# A nanobody against a YCII-related domain-containing protein

Target, a YCII-related domain-containing protein: MKYVAMIYGNQAKWDSFPAEEWPEAIARQEAFNEKYRQTGELLGAYGLADAAGAMLVRRKDGAPAVTDGPYLETKEYLASFYLLDCESEERAQQIAADMPFADVEPVELWPILHESAADL

Starting nanobody, numbered sequentially: EVQLVESGGGLVQPGRSLTLSCAASGFISSNYIRGWYRQAPGKQRELVAAISGEKIYYADSVKGRFTISRDNAKNSIYLQMNSLRPEDTALYYCAAVYTPGWSKYWGQGTQVTVSS

A model of the two together, with the target as the first chain:
């Protein structure tokens, strides 16, 4: 079954991360990505623009009407997400818990119940 | 999609200076750490210098000799390398690291060779 693993944050939280820790943080993420890419369980990793770049689009008079996003006003916004393909919910939970910084930032894990990407 | 292109590598004598450039195409936001890695033959790749906002990182082996800088208008970073030593010989890669999730874009690298 496939899962989306979501990481939330804001600019102030990312800006507070000490520069001295950058080499280790990057190396931990590389090790995580390589481990689960080799098992075929990590399908993709995606980073979003900052919340200031989010857009709300609707149809008005047959054309796009665009306003500033995000839709929900919160202290933290979706910042990145991962697509997983795992044999069980328990396995997906184990992979999410193995993510770098999962001990300080929760990973929001969602099962994907339906997928129609094959012909899109 | 972000593409990174390094330039400025070459052969120089010990004690001389060299400036590396890295231009990015595509969107680079404040969520990115911009930096330089190097890999010498038979060695592990190491982060040499990086910049994000007002924060700067330098590896101990280059502190006081190398300076990273940024030109946001040109979407570029630079590495000024002074007092070059033979042990600075390596393939230098620029990188952009997206801090949520810590994933990276890489350039193809530019060779720096320091020898007499």
């Amino acid at each position: 079954m496939k899962y989306v693993a979501m990481i939330y944050g804001n600019q102030a939280k990312w800006d507070s991360f000490p520069a001295e820790e950058w080499p280790e943080a990057i190396a931990r993420q590389e090790a995580f990505n390589e481990k689960y890419r080799q098992t075929g369980e990590l399908l993709g990793a995606y980073g979003l623009a900052d919340a200031a770049g989010a857009m709300l689009v609707r149809r008005k008079d047959g054309a796009p009407a665009v306003t500033d996003g995000p839709y929900l006003e919160t202290k933290e916004y979706l910042a990145s997400f991962y697509l997983l393909d795992c044999e069980s919910e328990e396995r997906a939970q184990q992979i999410a818990a193995d993510m770098p910084f999962a001990d300080v930032e929760p990973v929001e894990l969602w099962p994907i119940l339906h997928e129609s990407a094959a012909d899109l | 999609e972000v593409q990174l292109v390094e330039s400025g590598g070459g052969l120089v004598q010990p004690g001389r200076s060299l400036t590396l450039s890295c231009a990015a195409s595509g969107f680079i936001s404040s969520n990115y750490i911009r930096g330089w890695y190097r890999q010498a033959p038979g060695k592990q790749r190491e982060l040499v210098a990086a910049i994000s906002g007002e924060k700067i990182y330098y590896a101990d082996s280059v502190k006081g000799r190398f300076t990273i800088s940024r030109d946001n208008a040109k979407n570029s970073i630079y590495l000024q390398m002074n007092s070059l030593r033979p042990e600075d010989t390596a393939l230098y890669y620029c990188a952009a690291v997206y801090t949520p999730g810590w994933s990276k874009y890489w350039g193809q690298g530019t060779q720096v060779t320091v020898s007499s």

All structures and binding outcomes here come from computation, not measurement.

## CDR2, CDR3 and the surface around target Trp22

Problem 1: Binder Lys55 touches target Trp22 and hydrogen-bonds to the backbone of Asp15, Ser16 and Phe17. Binder Trp102 lies against target Phe17, Trp22, Ala25, Ile26, Gln29 and Phe101. How do Lys55 to Ser and Trp102 to Leu together affect predicted binding strength?

Solution: It is essentially unaffected, so the starting design remains the parent. Ser55 keeps only target Trp22, while Leu102 moves to target Gln29, Glu30 and Asn33. New contacts from binder Thr99 and Pro100 may offset the losses.

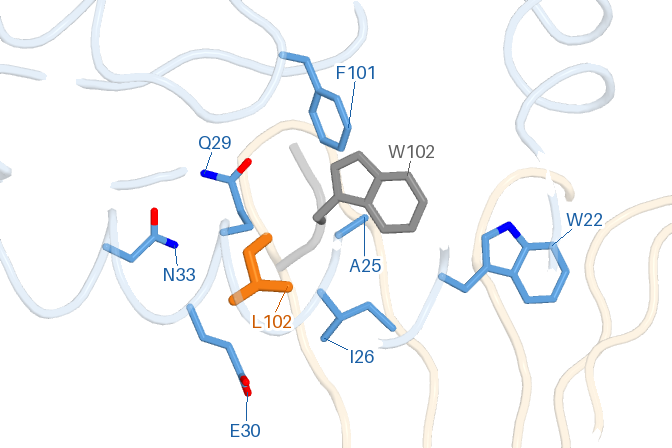
Trp102 to Leu, old side chain gray and new orange, with target residues including Trp22, Gln29 and Asn33 in blue. Each close-up shows one of several predicted models, with close polar atoms joined by dashes; only those that persist from model to model count as bonds in the text.

Problem 2: Binder Ser52 touches target Trp22, and the backbone of binder Gly101 hydrogen-bonds to target Tyr82. What is the expected impact of Ser52 to Gly with Gly101 to Asn?

Solution: Positive, most likely, and both are kept. Gly52 only grazes Trp22, while Asn101 rests against target Ser80 and Tyr82 and hydrogen-bonds to Ser80. That polar strand contact may help, though neither mutation is tested alone.

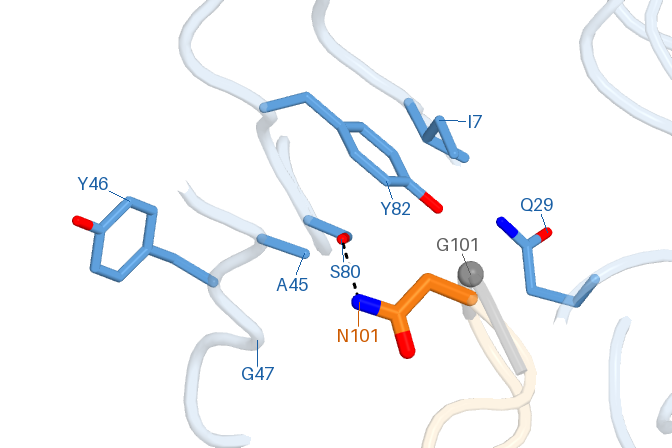
Gly101 to Asn, near target Ser80 and Tyr82.

Problem 3: Binder Ser29, in CDR1, has no lasting contact, and Trp102 occupies its original patch. Is modelled binding tighter or looser after Ser29 to Asp and Trp102 to Leu?

Solution: Tighter, giving a new parent. Asp29 skims target Ala49 and Asp50. Leu102 now stays on the largely hydrophobic patch, giving up only Trp22, and binder Thr99 gains target Trp14. Leucine appears sufficient here, but the credit cannot be divided.

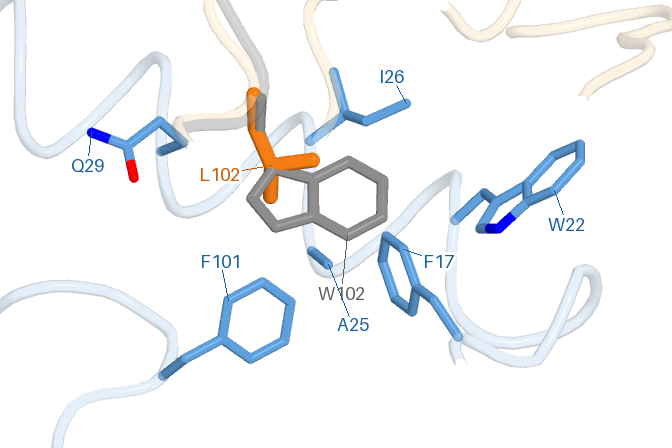
Trp102 to Leu, among target Phe17, Ala25, Ile26 and Phe101.

Problem 4: Binder Gly52 hardly reaches target Trp22. Does Gly52 to Arg predict a stronger binder, a weaker binder or no change?

Solution: A stronger binder, which becomes the parent. Arg52 lies against target Trp14 and Trp22, hydrogen-bonds to the Trp14 backbone and forms a salt bridge with Asp15. Its long, positively charged side chain plausibly suits aromatic rings bordered by an acid.

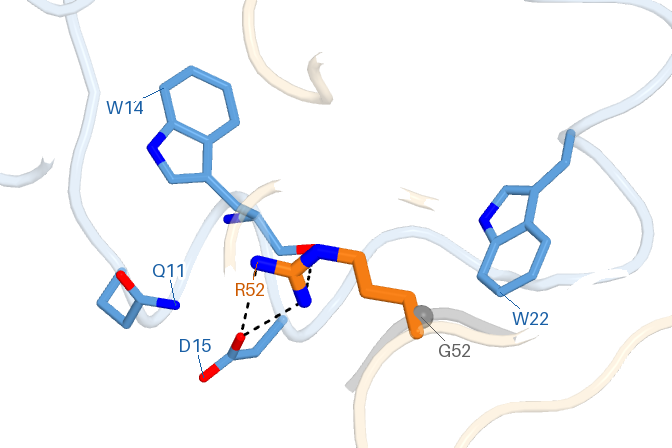
Gly52 to Arg, beside target Trp14, Asp15 and Trp22.

## Around the target's Leu48 to Asp50 loop

Problem 5: Binder Asp29 skims target Ala49 and Asp50, and binder Asn31 hydrogen-bonds to target Gln11. How do Asp29 to Thr and Asn31 to His affect computed binding strength?

Solution: It decreases, and the parent stays. Thr29 makes no stable contact, and His31 trades Gln11 for a hydrogen bond to target Asp50. That exchange may be unfavorable, although either mutation could be responsible.

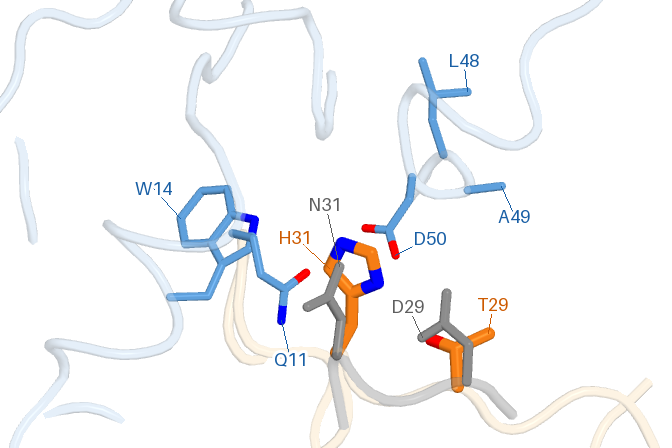
Asn31 to His and Asp29 to Thr, near target Gln11, Ala49 and Asp50.

Problem 6: Binder Tyr98, in CDR3, covers target Gly47 and hydrogen-bonds to the backbone of Leu48 and Ala79. How would you describe the predicted impact of Tyr98 to Phe?

Solution: Negligible, most likely, so tyrosine stays. Phe98 still covers Gly47 without the hydrogen bonds, suggesting that the hydroxyl adds little.

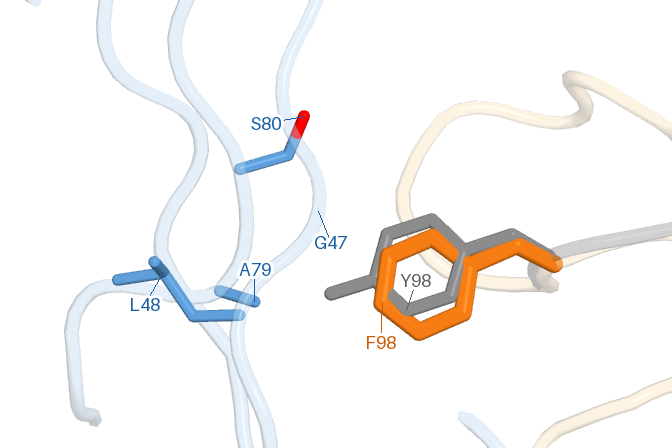
Tyr98 to Phe, with target Gly47, Leu48 and Ala79.

## CDR2 beside target Asp15 and Trp22

Problem 7: In this parent, binder Lys55 rests on target Trp22. Is Lys55 to Ser expected to tighten or loosen binding?

Solution: Neither, really, and lysine is retained. Ser55 also touches Trp22, so a long, charged side chain seems unnecessary here.

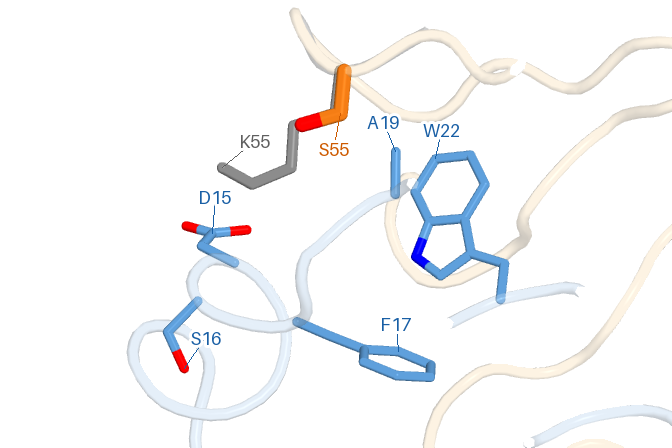
Lys55 to Ser, near target Asp15, Ser16 and Trp22.

Problem 8: Binder Arg52 engages target Trp14, Asp15 and Trp22, while binder Thr99 touches Trp14. Do Arg52 to Asn and Thr99 to Pro sort as stronger, weaker or unchanged in the prediction?

Solution: Weaker, so both are dropped. Pro99 preserves the Trp14 contact, but Asn52 reaches only Trp22. Losing arginine's salt bridge and reach is the likelier cause, in line with trial 4.

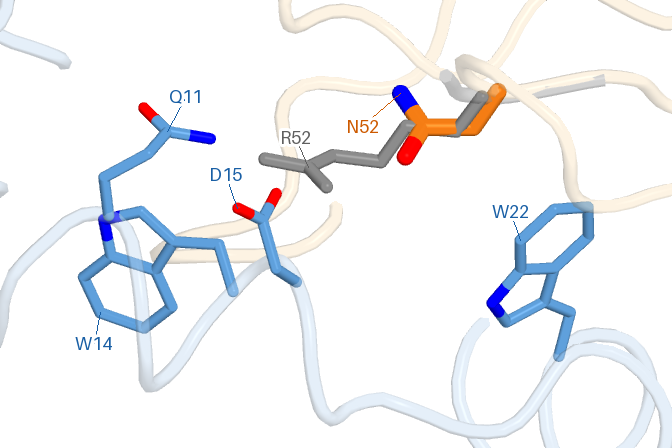
Arg52 to Asn, with target Trp14, Asp15 and Trp22.

## CDR3 at target Ser80 and Tyr82

Problem 9: Binder Asn101 hydrogen-bonds to target Ser80 and leans on Tyr82. What does Asn101 to Asp do to predicted binding strength?

Solution: It decreases, and asparagine stays. Asp101 touches both residues and bonds to Tyr82 through its backbone, but the Ser80 hydrogen bond disappears. With shape nearly unchanged, the site probably prefers a neutral amide to a charge that is costly to remove from water.

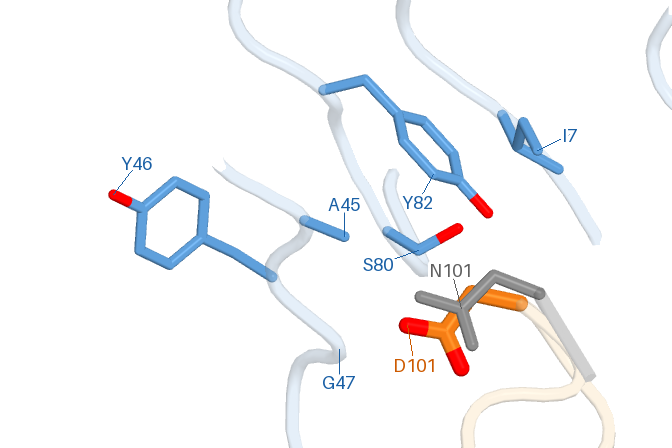
Asn101 to Asp, beside target Ser80 and Tyr82.

Problem 10: Binder Ser103 only brushes target Asn33. What is the modelled impact of Ser103 to Asn?

Solution: Positive, most likely, and it joins the parent. Asn103 hydrogen-bonds to target Asn33 and Tyr82, its longer amide apparently bridging helix and strand. Binder Asn101 also gains a backbone bond to Tyr82, and binder Lys104 settles against target Glu30.

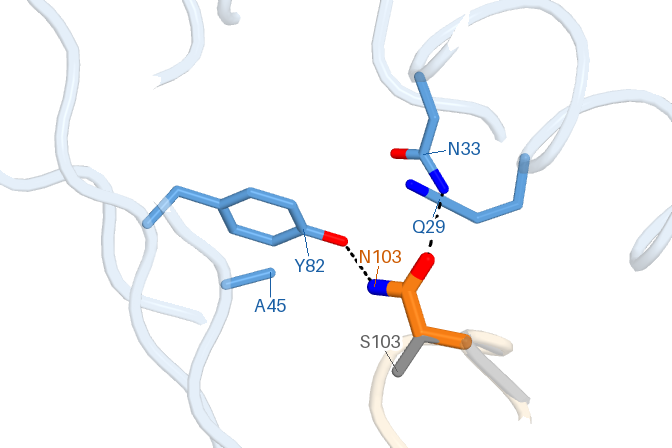
Ser103 to Asn, with target Asn33 and Tyr82.

## Across the CDR loops

Problem 11: Binder Asp29 skims target Ala49 and Asp50. Binder Lys55 touches target Trp22 and, in this parent, bonds to the backbone of Asp15 through Phe17. Is predicted binding tighter or looser after Asp29 to Phe and Lys55 to Tyr?

Solution: Looser, so neither is kept. Phe29 finds no steady partner, and Tyr55 retains only Trp22. Since serine is tolerated at 55 without those bonds, aromatic bulk or the change at 29 may be the cause.

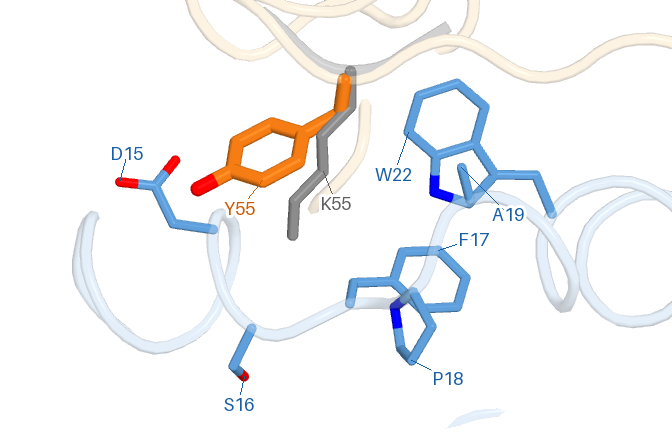
Lys55 to Tyr, near target Asp15, Phe17 and Trp22.

Problem 12: Binder Tyr98 still covers target Gly47 and bonds to Leu48 and Ala79. Does Tyr98 to Leu predict a stronger binder, a weaker one or no change?

Solution: A weaker one, and the parent stands. Leu98 touches Gly47 without the bonds, and binder Asn101 loses its hydrogen bond to target Ser80. Because phenylalanine is tolerated, the flat ring probably matters, perhaps by supporting CDR3.

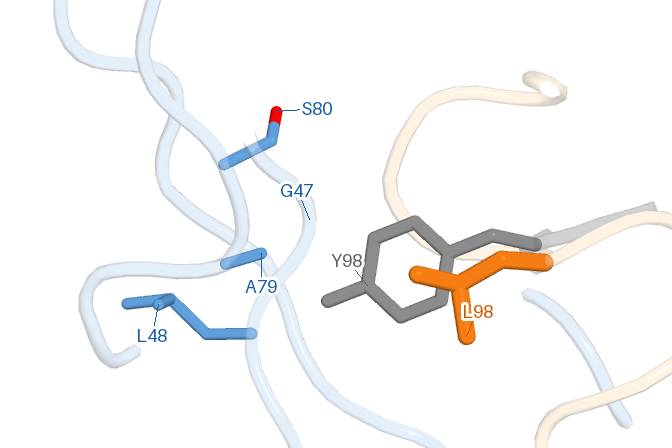
Tyr98 to Leu, with target Gly47, Leu48 and Ala79.

Problem 13: Binder Asn103 links target Asn33 and Tyr82. How does Asn103 to Leu affect computed binding strength?

Solution: It decreases, so asparagine remains. Leu103 meets target Ala45 instead, a nonpolar contact that apparently cannot replace the hydrogen bonds.

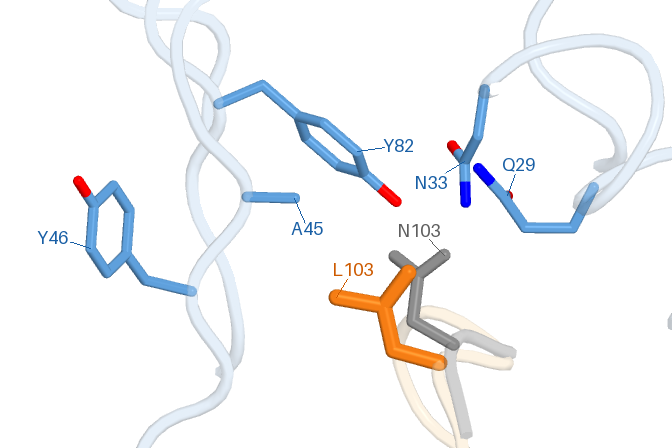
Asn103 to Leu, near target Asn33, Ala45 and Tyr82.

Problem 14: Binder Ile51, in CDR2, scarcely meets target Trp22. What is the expected impact of Ile51 to Met?

Solution: Negligible, most likely, and the parent is unchanged. Met51 is just as marginal to the interface, which may explain the indifference.

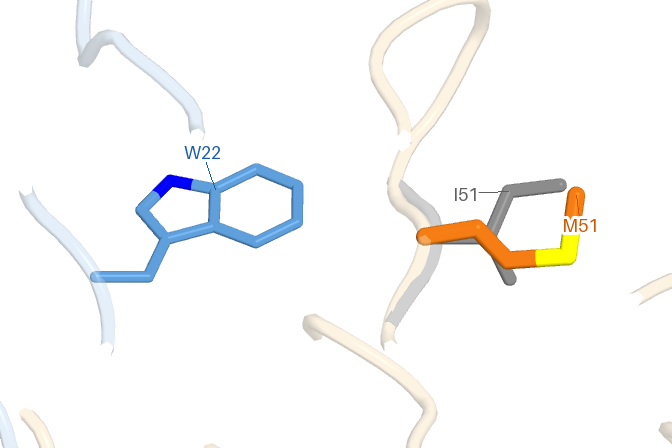
Ile51 to Met, with target Trp22.

Problem 15: Binder Ser30 grazes target Gln11, and binder Asn101 bonds to target Ser80 and Tyr82. Is modelled binding tighter or looser after Ser30 to Asn and Asn101 to Phe?

Solution: Far looser, and both are discarded. The nanobody shifts, and Asn30 has no lasting contact. The binder's Phe101 leaves the strand for the patch around target Phe17 and Ile26, while binder Leu102 loses Phe17 and meets target Tyr82. This CDR3 rearrangement is a likely cause, though the mutations are not separated.

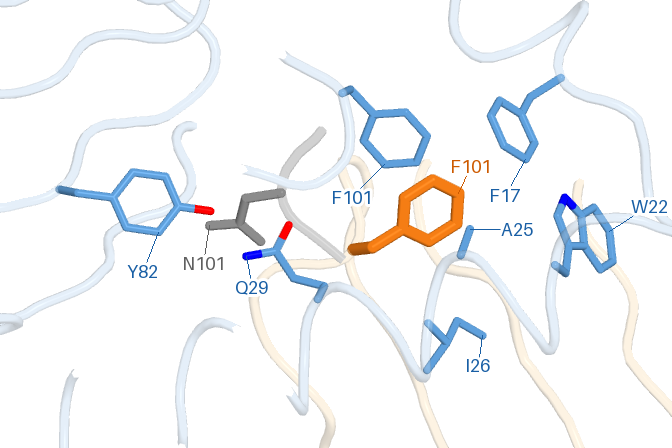
Asn101 to Phe, with target Phe17, Trp22, Ile26 and Tyr82.

Problem 16: Binder Asn31 bonds to target Gln11, and binder Asn103 to target Asn33 and Tyr82. Do Asn31 to Leu and Asn103 to Leu predict stronger, weaker or unchanged binding?

Solution: Weaker, leaving the parent in place. Leu31 touches target Trp14 and Asp50, and Leu103 target Ala45, but the amides' hydrogen bonds are gone. Leu103 is unfavorable alone, so the effect of Leu31 is unclear.

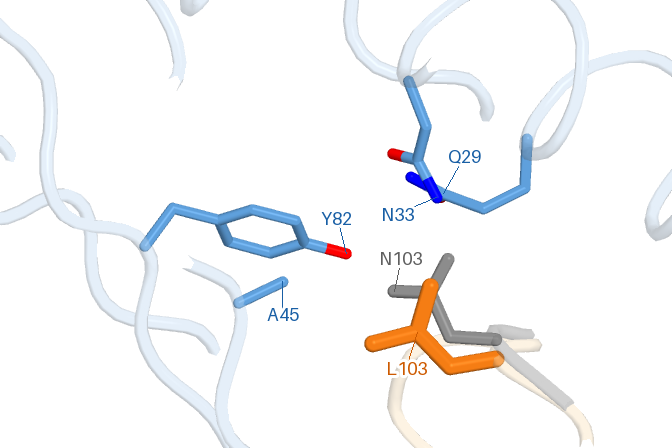
Asn103 to Leu, beside target Asn33, Ala45 and Tyr82.

Problem 17: Binder Pro100, in CDR3, sits against target Trp14 and Ala79. What does Pro100 to Tyr do to predicted binding strength?

Solution: It decreases, and proline stays. Tyr100 keeps those contacts and hydrogen-bonds to target Gln11 and Asp50. However, binder Asn31 switches from Gln11 to Asp50, binder Arg52 loses its packing against Trp14, and binder Asn101 loses its bond to target Ser80. Disturbing these neighbors probably outweighs the gains.

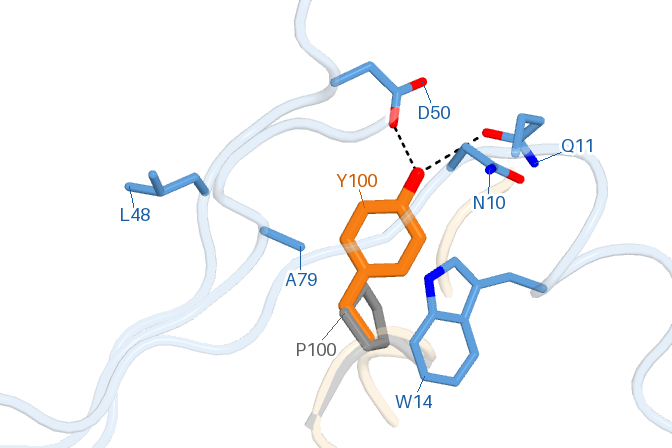
Pro100 to Tyr, among target Gln11, Trp14, Asp50 and Ala79.

## The whole interface

The best design, predicted to bind far better than the start, carries Asp29, Arg52, Asn101, Leu102 and Asn103: EVQLVESGGGLVQPGRSLTLSCAASGFIDSNYIRGWYRQAPGKQRELVAAIRGEKIYYADSVKGRFTISRDNAKNSIYLQMNSLRPEDTALYYCAAVYTPNLNKYWGQGTQVTVSS

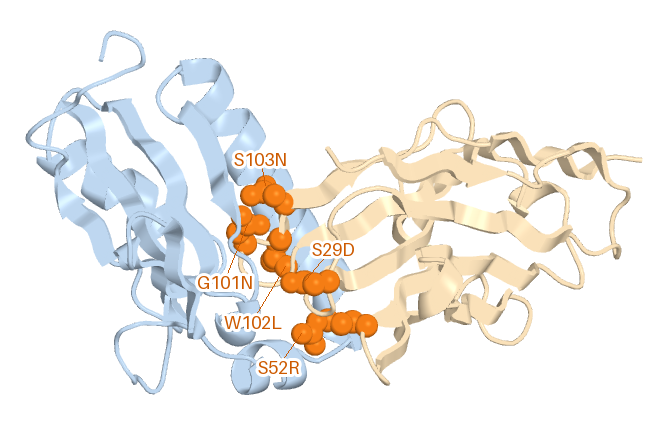
The final complex, target pale blue and binder pale orange, with changed side chains as orange spheres.

The predictions favor nonpolar contact along the target's helices: binder Ile33, Leu47, Ala50 and Tyr57 around target Trp22 and Pro23, and binder Val97 and Leu102 against target Ile26. Positive charges complement this, with binder Arg52 at target Trp14 and Asp15, and binder Lys104 at target Glu30.

Toward the strands, they favor a binder with an aromatic ring at 98, proline over tyrosine at 100, and neutral amides at 101 and 103 to bond with target Ser80, Tyr82 and Asn33. Binder positions 51 and 55 tolerate methionine and serine, respectively. The predictions argue against aspartate at 101, leucine at 98 or 103 and, on paired mutations only, phenylalanine at 101 or replacing Asn31.